Biochemist: The target is arginosuccinase from Fusarium: MAETTDSCCTDETSNGEHPHASLIDARIQTRASPLLVTHVNKVELDDELVSIDQYVLTDLAHAVMLTRTGIFDATTREVGTLGLQIENYLENQLGPSGRDIQRARSRSDQKATNWRLINRASLTEVIQALVALGPQMLATAERYAGALMPGYTHLQHSQPTTIDHYFNAHYWAVSRNMSRLLEAYDRLNLSPLGGAAYSGTSWPIDRTATAYYLGFDRPVYNARDAGFAALDMGAELAGVLAATPSGISRLASDLNYWSSSEVGLVRIHSSLRGTSSMMPQKRNPMVLERIRGLAGSAVGWSASQFGAMHTATSTDVDQSYIHNLLPGQCFETAGAISLLREVIATVEFDLPAMQKSSGQH

The starting binder is an 83-residue minibinder: MKINRYEKDMLLGIARMLKELSVGDDEEAEEIIEDIENSDDEDIDEFKERLKELAEDILEDIEDDEDAEVKKFILKKLKHLLS

The predicted pose of the binder on its target:
Amino acid sequence: MAETTDSCCTDETSNGEHPHASLIDARIQTRASPLLVTHVNKVELDDELVSIDQYVLTDLAHAVMLTRTGIFDATTREVGTLGLQIENYLENQLGPSGRDIQRARSRSDQKATNWRLINRASLTEVIQALVALGPQMLATAERYAGALMPGYTHLQHSQPTTIDHYFNAHYWAVSRNMSRLLEAYDRLNLSPLGGAAYSGTSWPIDRTATAYYLGFDRPVYNARDAGFAALDMGAELAGVLAATPSGISRLASDLNYWSSSEVGLVRIHSSLRGTSSMMPQKRNPMVLERIRGLAGSAVGWSASQFGAMHTATSTDVDQSYIHNLLPGQCFETAGAISLLREVIATVEFDLPAMQKSSGQH
Amino acid sequence: MKINRYEKDMLLGIARMLKELSVGDDEEAEEIIEDIENSDDEDIDEFKERLKELAEDILEDIEDDEDAEVKKFILKKLKHLLS
């Protein structure tokens, strides 16, 4: 990421940073610490750049609303300020200046809106992966319809079951997870834009217009509730999301156990096994281990979001740090779902071995 | 089917912005909005092309407007986002 350079920091001694502990008076401009730039500003900029389209959309929706309300012709300071913010964002984006973006974009309702837009997209990736996984579970169930398999209680054999019954059970779990995610999307799809103004801006902002311009179902009606500080949705999203890796980890664990050399009931396709073994029969099913590893991580996702929820509502960087974890968690979850779909599309059950195991009570 | 819900919501938003920017009547924008609302999501690329064409038509009509600089800027960015 390119570093911020402005005219007040281009003196001949630009290699050095002047620490604030040196009692620099207000008329002397100082550059941000390299540690602050590296570990705060660049991290935040990188997160924002992944979602640049959402930032552009929010600014465009504001501009369209302003053309409708006639605010561009008004003499208020707010019209000029908003126009400058749009210009700065569009001219400075993708450039070296994450600091300029943050300086021009300090409004909390815009951040809350962008967060919802970003997570609308992220949640959709997970939903799409689940929509593809469900039919594959049914196809695999049909491929092995009526095939006996052992039933297990406490890792001991119990009454026999069938492979299709086993996959049908997982299909219903996928269906519930998809329903939860769709319901979370409905709550997410309400616009906070213009609501965090609590004091009301001097501008005749039309919150309904901007909500519709961004594809929200409606504005969040209560202005106080609209703010980023009404953060219970982050905790909900993390919990609803975590149910998926936790649930599919059970299937991954069963397949991993069944594919072990001592059990030998299942063969995982060689393209999905480790590639570094000199002995192909010893190649690990790394895909299943990755799915299980994600499930271990998912245990903490809701707890982290509750941490953001109970803090003071006027903070920003600490809340953003926690909220910005969700898109990455969605990406990894969608990937895990897609990997599992490939596993079960190509898995081979040893039917004679399965039948023999099911008959030995 | 809701597998492309994000894209539908985004395209609806853009279509509603184009409706607001329309010169004269907004009937074409309204038809596209209704078609998106009733779609099963398999026509996303087709809707993008229809919205790009609408943005071009509005751009051509706006060139004579008094506040055209701002509207042209918005329309060009919306068209870019549809690419």

What is the site like?

Structural biologist: It is mostly helical. The target's Leu57, Leu60, Val64 and Tyr213 form a hydrophobic patch that meets binder helices 1 and 4. The start of helix 1 lies against a more polar stretch, including the target's Arg120, Thr124, Tyr185 and Asn189. All structures and binding effects here are computed, with none tested experimentally.

Biochemist: How does S39A/F73Y/L78I change affinity for the target?

Structural biologist: It probably leaves it unchanged, so the starting design stays. Binder position 39 makes no steady contact either way. On helix 4, the ring at 73 moves from target Leu90 to Tyr89, and Ile78 only grazes target Leu60, where leucine rested. This face seems to tolerate modest reshaping.

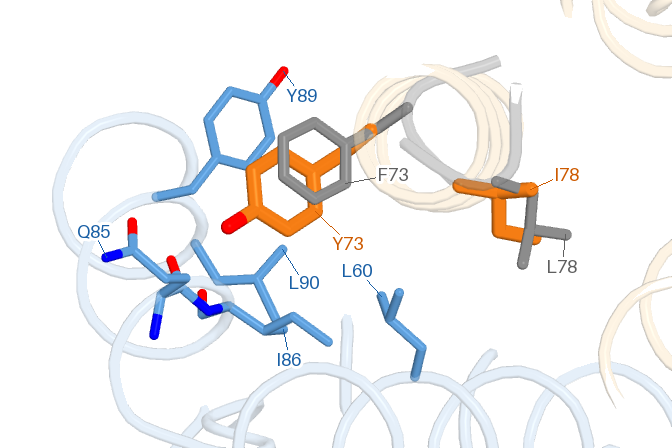
F73Y and L78I near target Leu60, Tyr89 and Leu90, with old side chains gray, new ones orange and target residues blue. Each close-up shows one of several predicted models, with close polar atoms joined by dashes; the text goes by what most predictions agree on, which may be fewer bonds.

Biochemist: Would the I3T/M17D variant outcompete the running best?

Structural biologist: No, it would plausibly lose by a wide margin, and no reliable pose emerges. Binder Ile3 hydrogen-bonds to target Gln128 through its backbone, which threonine could also do. Met17, on helix 1, lies against target Leu60, Ala61, Val64 and Tyr213. Burying a charged aspartate there is the likelier problem, though the substitutions aren't separated.

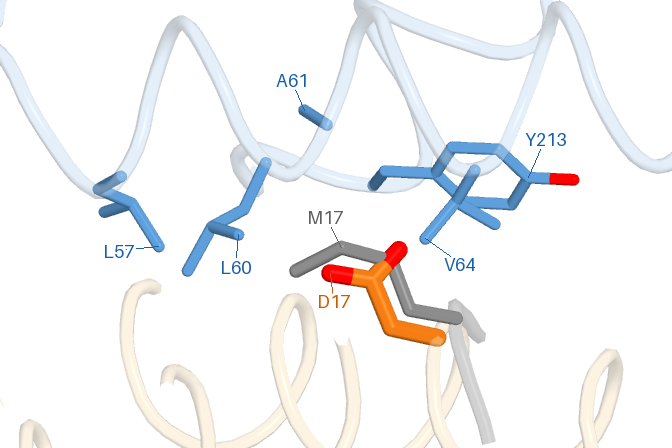
M17D beside target Leu60, Ala61, Val64 and Tyr213.

Biochemist: Does the G13L variant lose affinity?

Structural biologist: Yes, a loss is predicted. Gly13, on helix 1, just brushes target residues Tyr212 to Gly215. Leucine reaches target Leu214, and binder Ile3 and Glu20 gain contacts, but binder Arg5 loses target Tyr185 and its salt bridges to Asp186 and Asp217. I infer that bulk at this close approach shifts the helix.

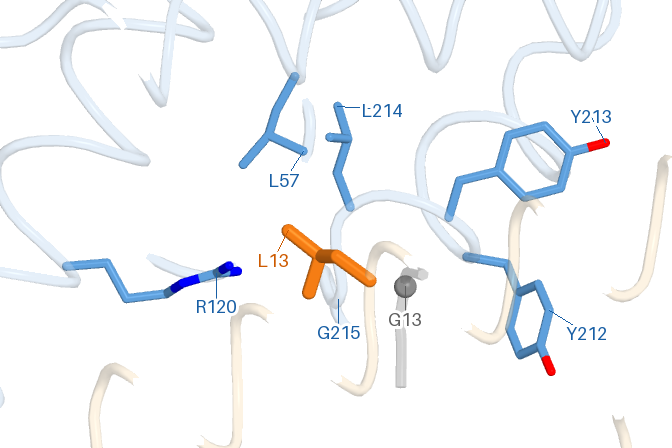
G13L beside target Tyr212, Tyr213, Leu214 and Gly215.

Biochemist: What does N4H/F73L do to affinity?

Structural biologist: It probably raises it, making this the running best. The contacts don't explain why. In the binder's opening loop, Asn4 hydrogen-bonds to target Gln128, which histidine hardly reaches, and Leu73 has less contact with target Leu90 than phenylalanine does.

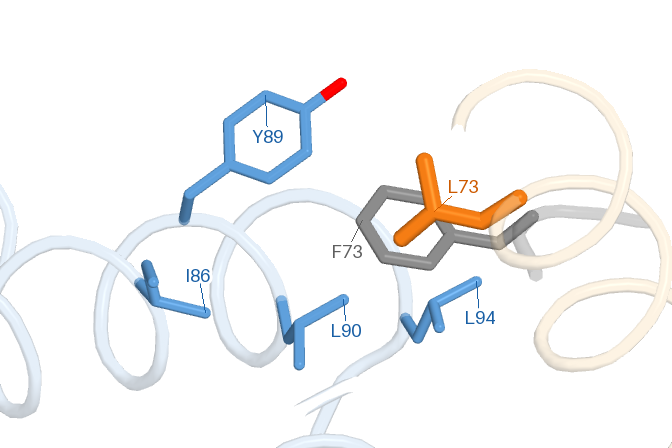
F73L near target Ile86, Tyr89 and Leu90.

Biochemist: Would Y6W/M17R/E20Y beat the running best?

Structural biologist: No, it is expected to lose heavily, with no trustworthy pose. All three sit on helix 1. Tryptophan enlarges the ring lying against target Arg120, Ala121 and Thr124, arginine brings charge to the hydrophobic patch, and tyrosine replaces a glutamate that hydrogen-bonds to target Tyr213. Any could contribute, though both designs with a charge at 17 fare badly.

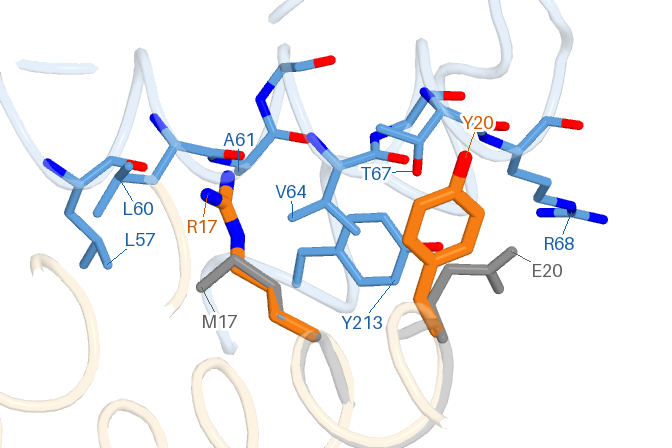
M17R and E20Y laid onto the earlier design's pose, near target Leu60, Val64, Arg68 and Tyr213.

Biochemist: Does E20F on its own cost affinity?

Structural biologist: Yes, the prediction is weaker binding. Phenylalanine still lies against target Val64 and Arg68 but cannot make glutamate's hydrogen bond to Tyr213. Binder Met10 and Leu21 also lose touch with target Leu57 and Val64, respectively. This edge of the patch seems to suit a polar side chain better than a ring.

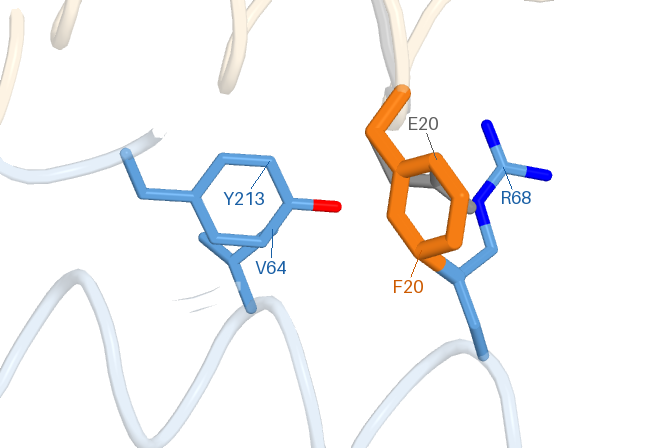
E20F beside target Val64, Arg68 and Tyr213.

Biochemist: How does Y6A/H80R/L81Y change affinity?

Structural biologist: It probably raises it, and all three carry forward. Ala6 keeps tyrosine's contacts with target Arg120, Ala121 and Thr124 and adds a backbone hydrogen bond to Thr124, perhaps because the helix can sit closer. On helix 4, position 80 stays clear of the target, while Tyr81 extends from target Asp53 to Leu57. Binder Arg5 loses its salt bridge to target Asp217, but binder Asp9 escapes that same negative charge. No single substitution can take the credit.

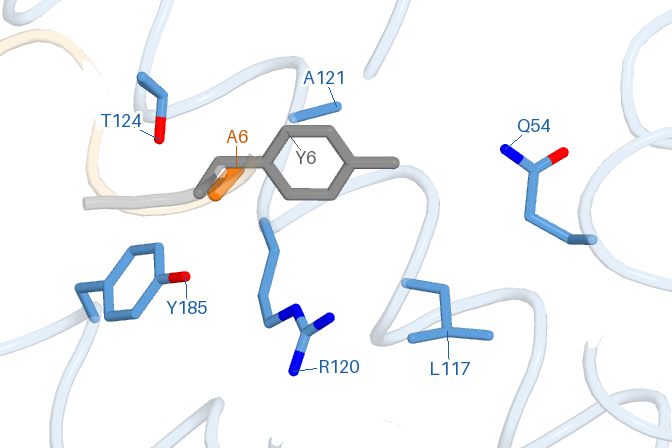
Y6A beside target Arg120, Ala121, Thr124 and Tyr185.

Biochemist: Would D9P outcompete the running best?

Structural biologist: No, it would plausibly fall far behind. Asp9, on helix 1, hydrogen-bonds to target Tyr185 and Asn189. Proline touches both but makes neither bond, and it tends to distort helices. Binder Lys2, Ile3 and Arg5 also lose contacts, suggesting that the whole N-terminal end is disturbed, despite new packing by binder Ala6 and Lys71.

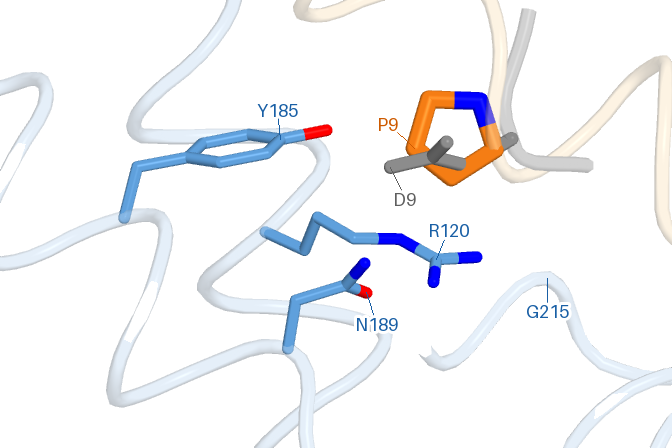
D9P among target Arg120, Tyr185, Asn189 and Gly215.

Biochemist: Does the E7P/R16Q/E20K variant lose affinity?

Structural biologist: Yes, a large loss is predicted, with no dependable pose. Binder Glu7 scarcely meets the target, but proline there could disrupt helix 1. Glutamine shortens binder Arg16, which reaches the backbone of target Tyr212, and Lys20 would put a positive charge beside target Arg68. Their shares can't be separated.

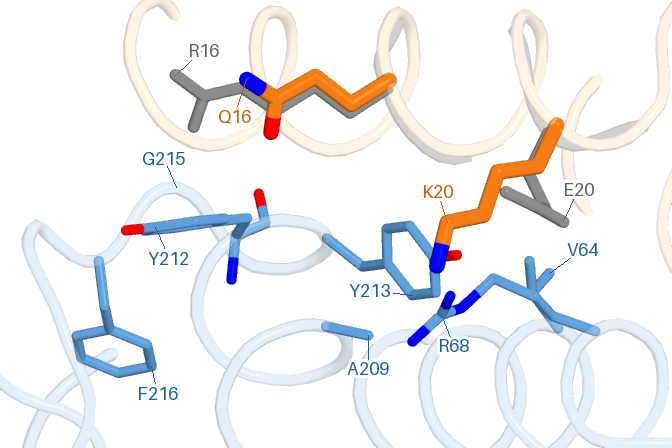
E20K and R16Q laid onto the earlier design's pose, near target Arg68, Tyr212 and Tyr213.

Biochemist: How does the reversion Y81L affect affinity?

Structural biologist: It probably makes no difference, so Tyr81 stays. Leucine covers target Asp53 and Leu57 too and adds Val56, while binder Ile74 picks up target Leu60. That hints that the earlier gain owes more to Y6A or H80R.

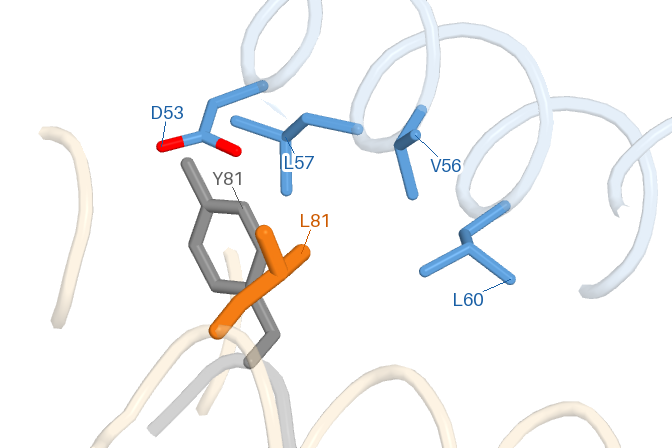
Y81L beside target Asp53, Val56 and Leu57.

Biochemist: Would E20N/L73A outcompete the running best?

Structural biologist: Plausibly not; they look evenly matched, and neither substitution is kept. Binder Asn20 gives up target Arg68 but retains the hydrogen bond to Tyr213 and adds bonds to Thr67 and the Val64 backbone. That suggests hydrogen bonding matters more here than negative charge. Neither leucine nor alanine at 73 holds a steady contact.

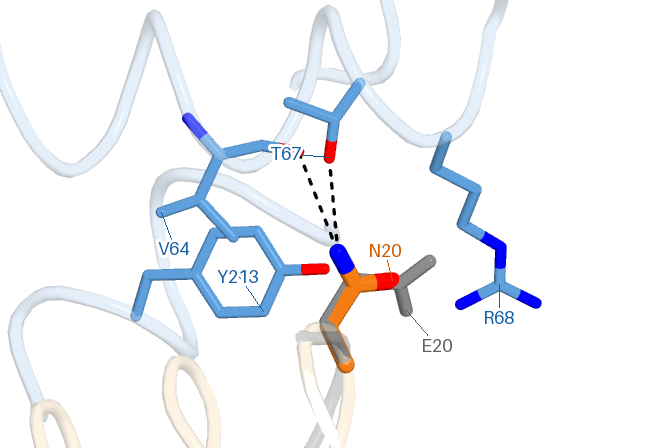
E20N among target Val64, Thr67, Arg68 and Tyr213.

Biochemist: Does A6L/L73M give up affinity?

Structural biologist: Yes, it is modeled as binding more weakly. Binder Leu6 leaves alanine's spot by target Arg120, Ala121 and Thr124 for Ile127 and Tyr185. Binder Lys2 loses target Leu182, and Ile3 its bond to target Gln128. Leucine may be too large to seat the same way, although Met73, now touching target Leu82, could also contribute.

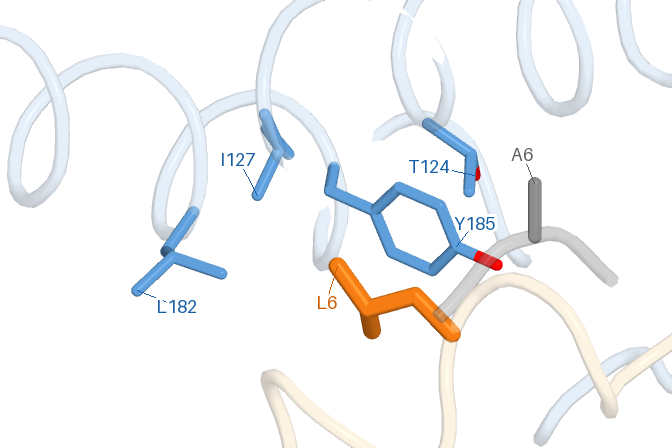
A6L near target Thr124, Ile127 and Tyr185, with the old binder laid onto the new pose.

Biochemist: How does K77N change affinity?

Structural biologist: It probably raises it, and this becomes the running best. Both side chains touch target Leu60, but the neighbors gain: binder Lys71 meets target Thr67, Ile74 meets target Leu60, and Tyr81 hydrogen-bonds to the backbone of target Asp53. A shorter, uncharged residue may let helix 4 settle against the hydrophobic surface.

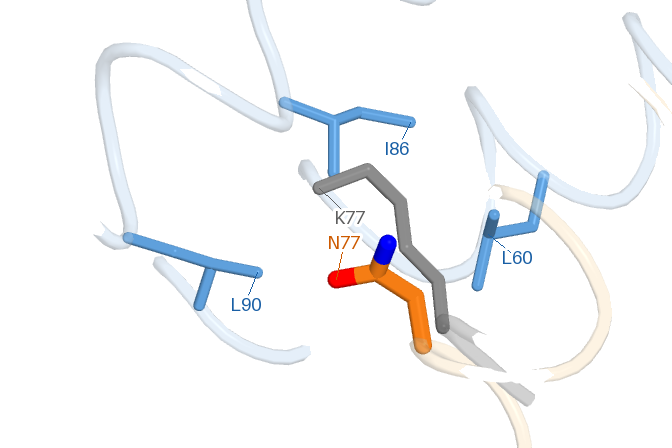
K77N near target Leu60, Ile86 and Leu90.

Biochemist: Would A6I/Y81L win against the running best?

Structural biologist: No, it would plausibly lose. Binder Ile6 reaches target Leu123 and Leu182 but lacks alanine's backbone hydrogen bonds to Thr124 and Tyr185, and binder Asp9 ends up near the like-charged target Asp217. Bulk at 6 is again suspect. However, Leu81 also gives up the bonds that tyrosine now makes to the target's Asp53 and Leu57 backbone, so that reversion may no longer be harmless.

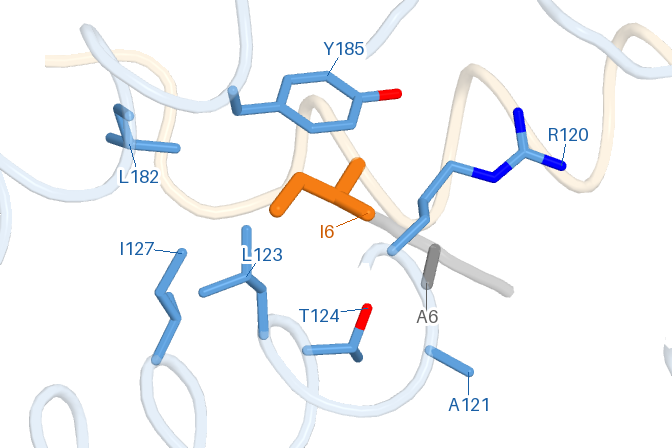
A6I among target Arg120, Leu123, Thr124, Leu182 and Tyr185.

Biochemist: Does the A6S/L73I variant lose affinity?

Structural biologist: No, predicted affinity is preserved, and the running best stands. Binder Ser6 keeps alanine's contacts and adds a hydrogen bond to the backbone of target Ala121, consistent with a spot suited to small residues. Ile73 drops the contacts leucine makes with target Gly83 and Ile86 in this background, with no evident net cost.

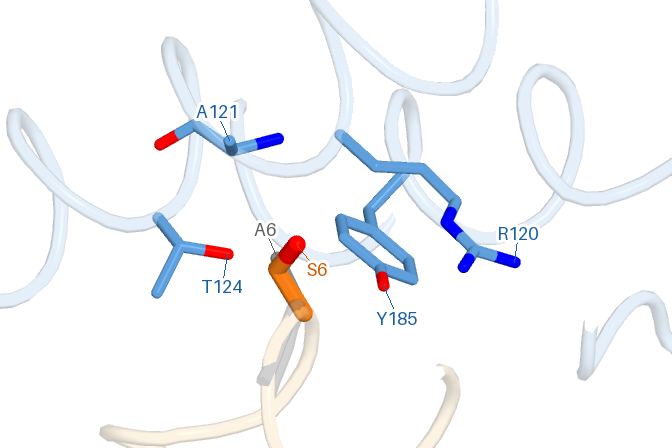
A6S beside target Arg120, Ala121, Thr124 and Tyr185.

Biochemist: Which design is best overall?

Structural biologist: The one carrying N4H/Y6A/F73L/K77N/H80R/L81Y, predicted to bind far better than the start, with a confidently modeled interface: MKIHRAEKDMLLGIARMLKELSVGDDEEAEEIIEDIENSDDEDIDEFKERLKELAEDILEDIEDDEDAEVKKLILKNLKRYLS

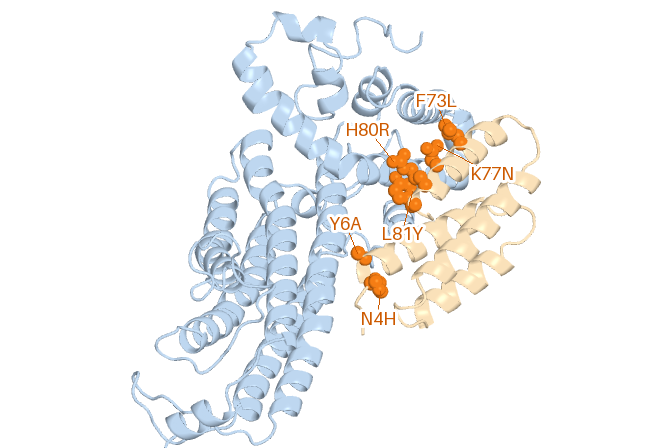
The final complex, with the target pale blue, the binder pale orange and side chains that differ from the start as orange spheres.

Biochemist: So what does this target want from a binder?

Structural biologist: The predictions favor a closely seated helix 1, with alanine or serine at binder position 6 and glycine over leucine at 13. They favor hydrogen bonds from binder Asp9 to target Tyr185 and Asn189, and from glutamate or asparagine at 20 to target Tyr213. Binder Arg5 and Arg16 add polar links to target Asp186 and Tyr212.

Hydrophobic binder residues Met17, Leu21, Ile74 and Leu78 cover the patch around target Leu60 and Val64. On helix 4, asparagine is favored over lysine at 77, tyrosine is a reasonable choice at 81, and 73 seems permissive. The predictions argue against proline early in helix 1, bulk at 13 and a ring at 20. Charge at 17 and large residues at 6 also look best avoided, though that evidence comes from combined substitutions.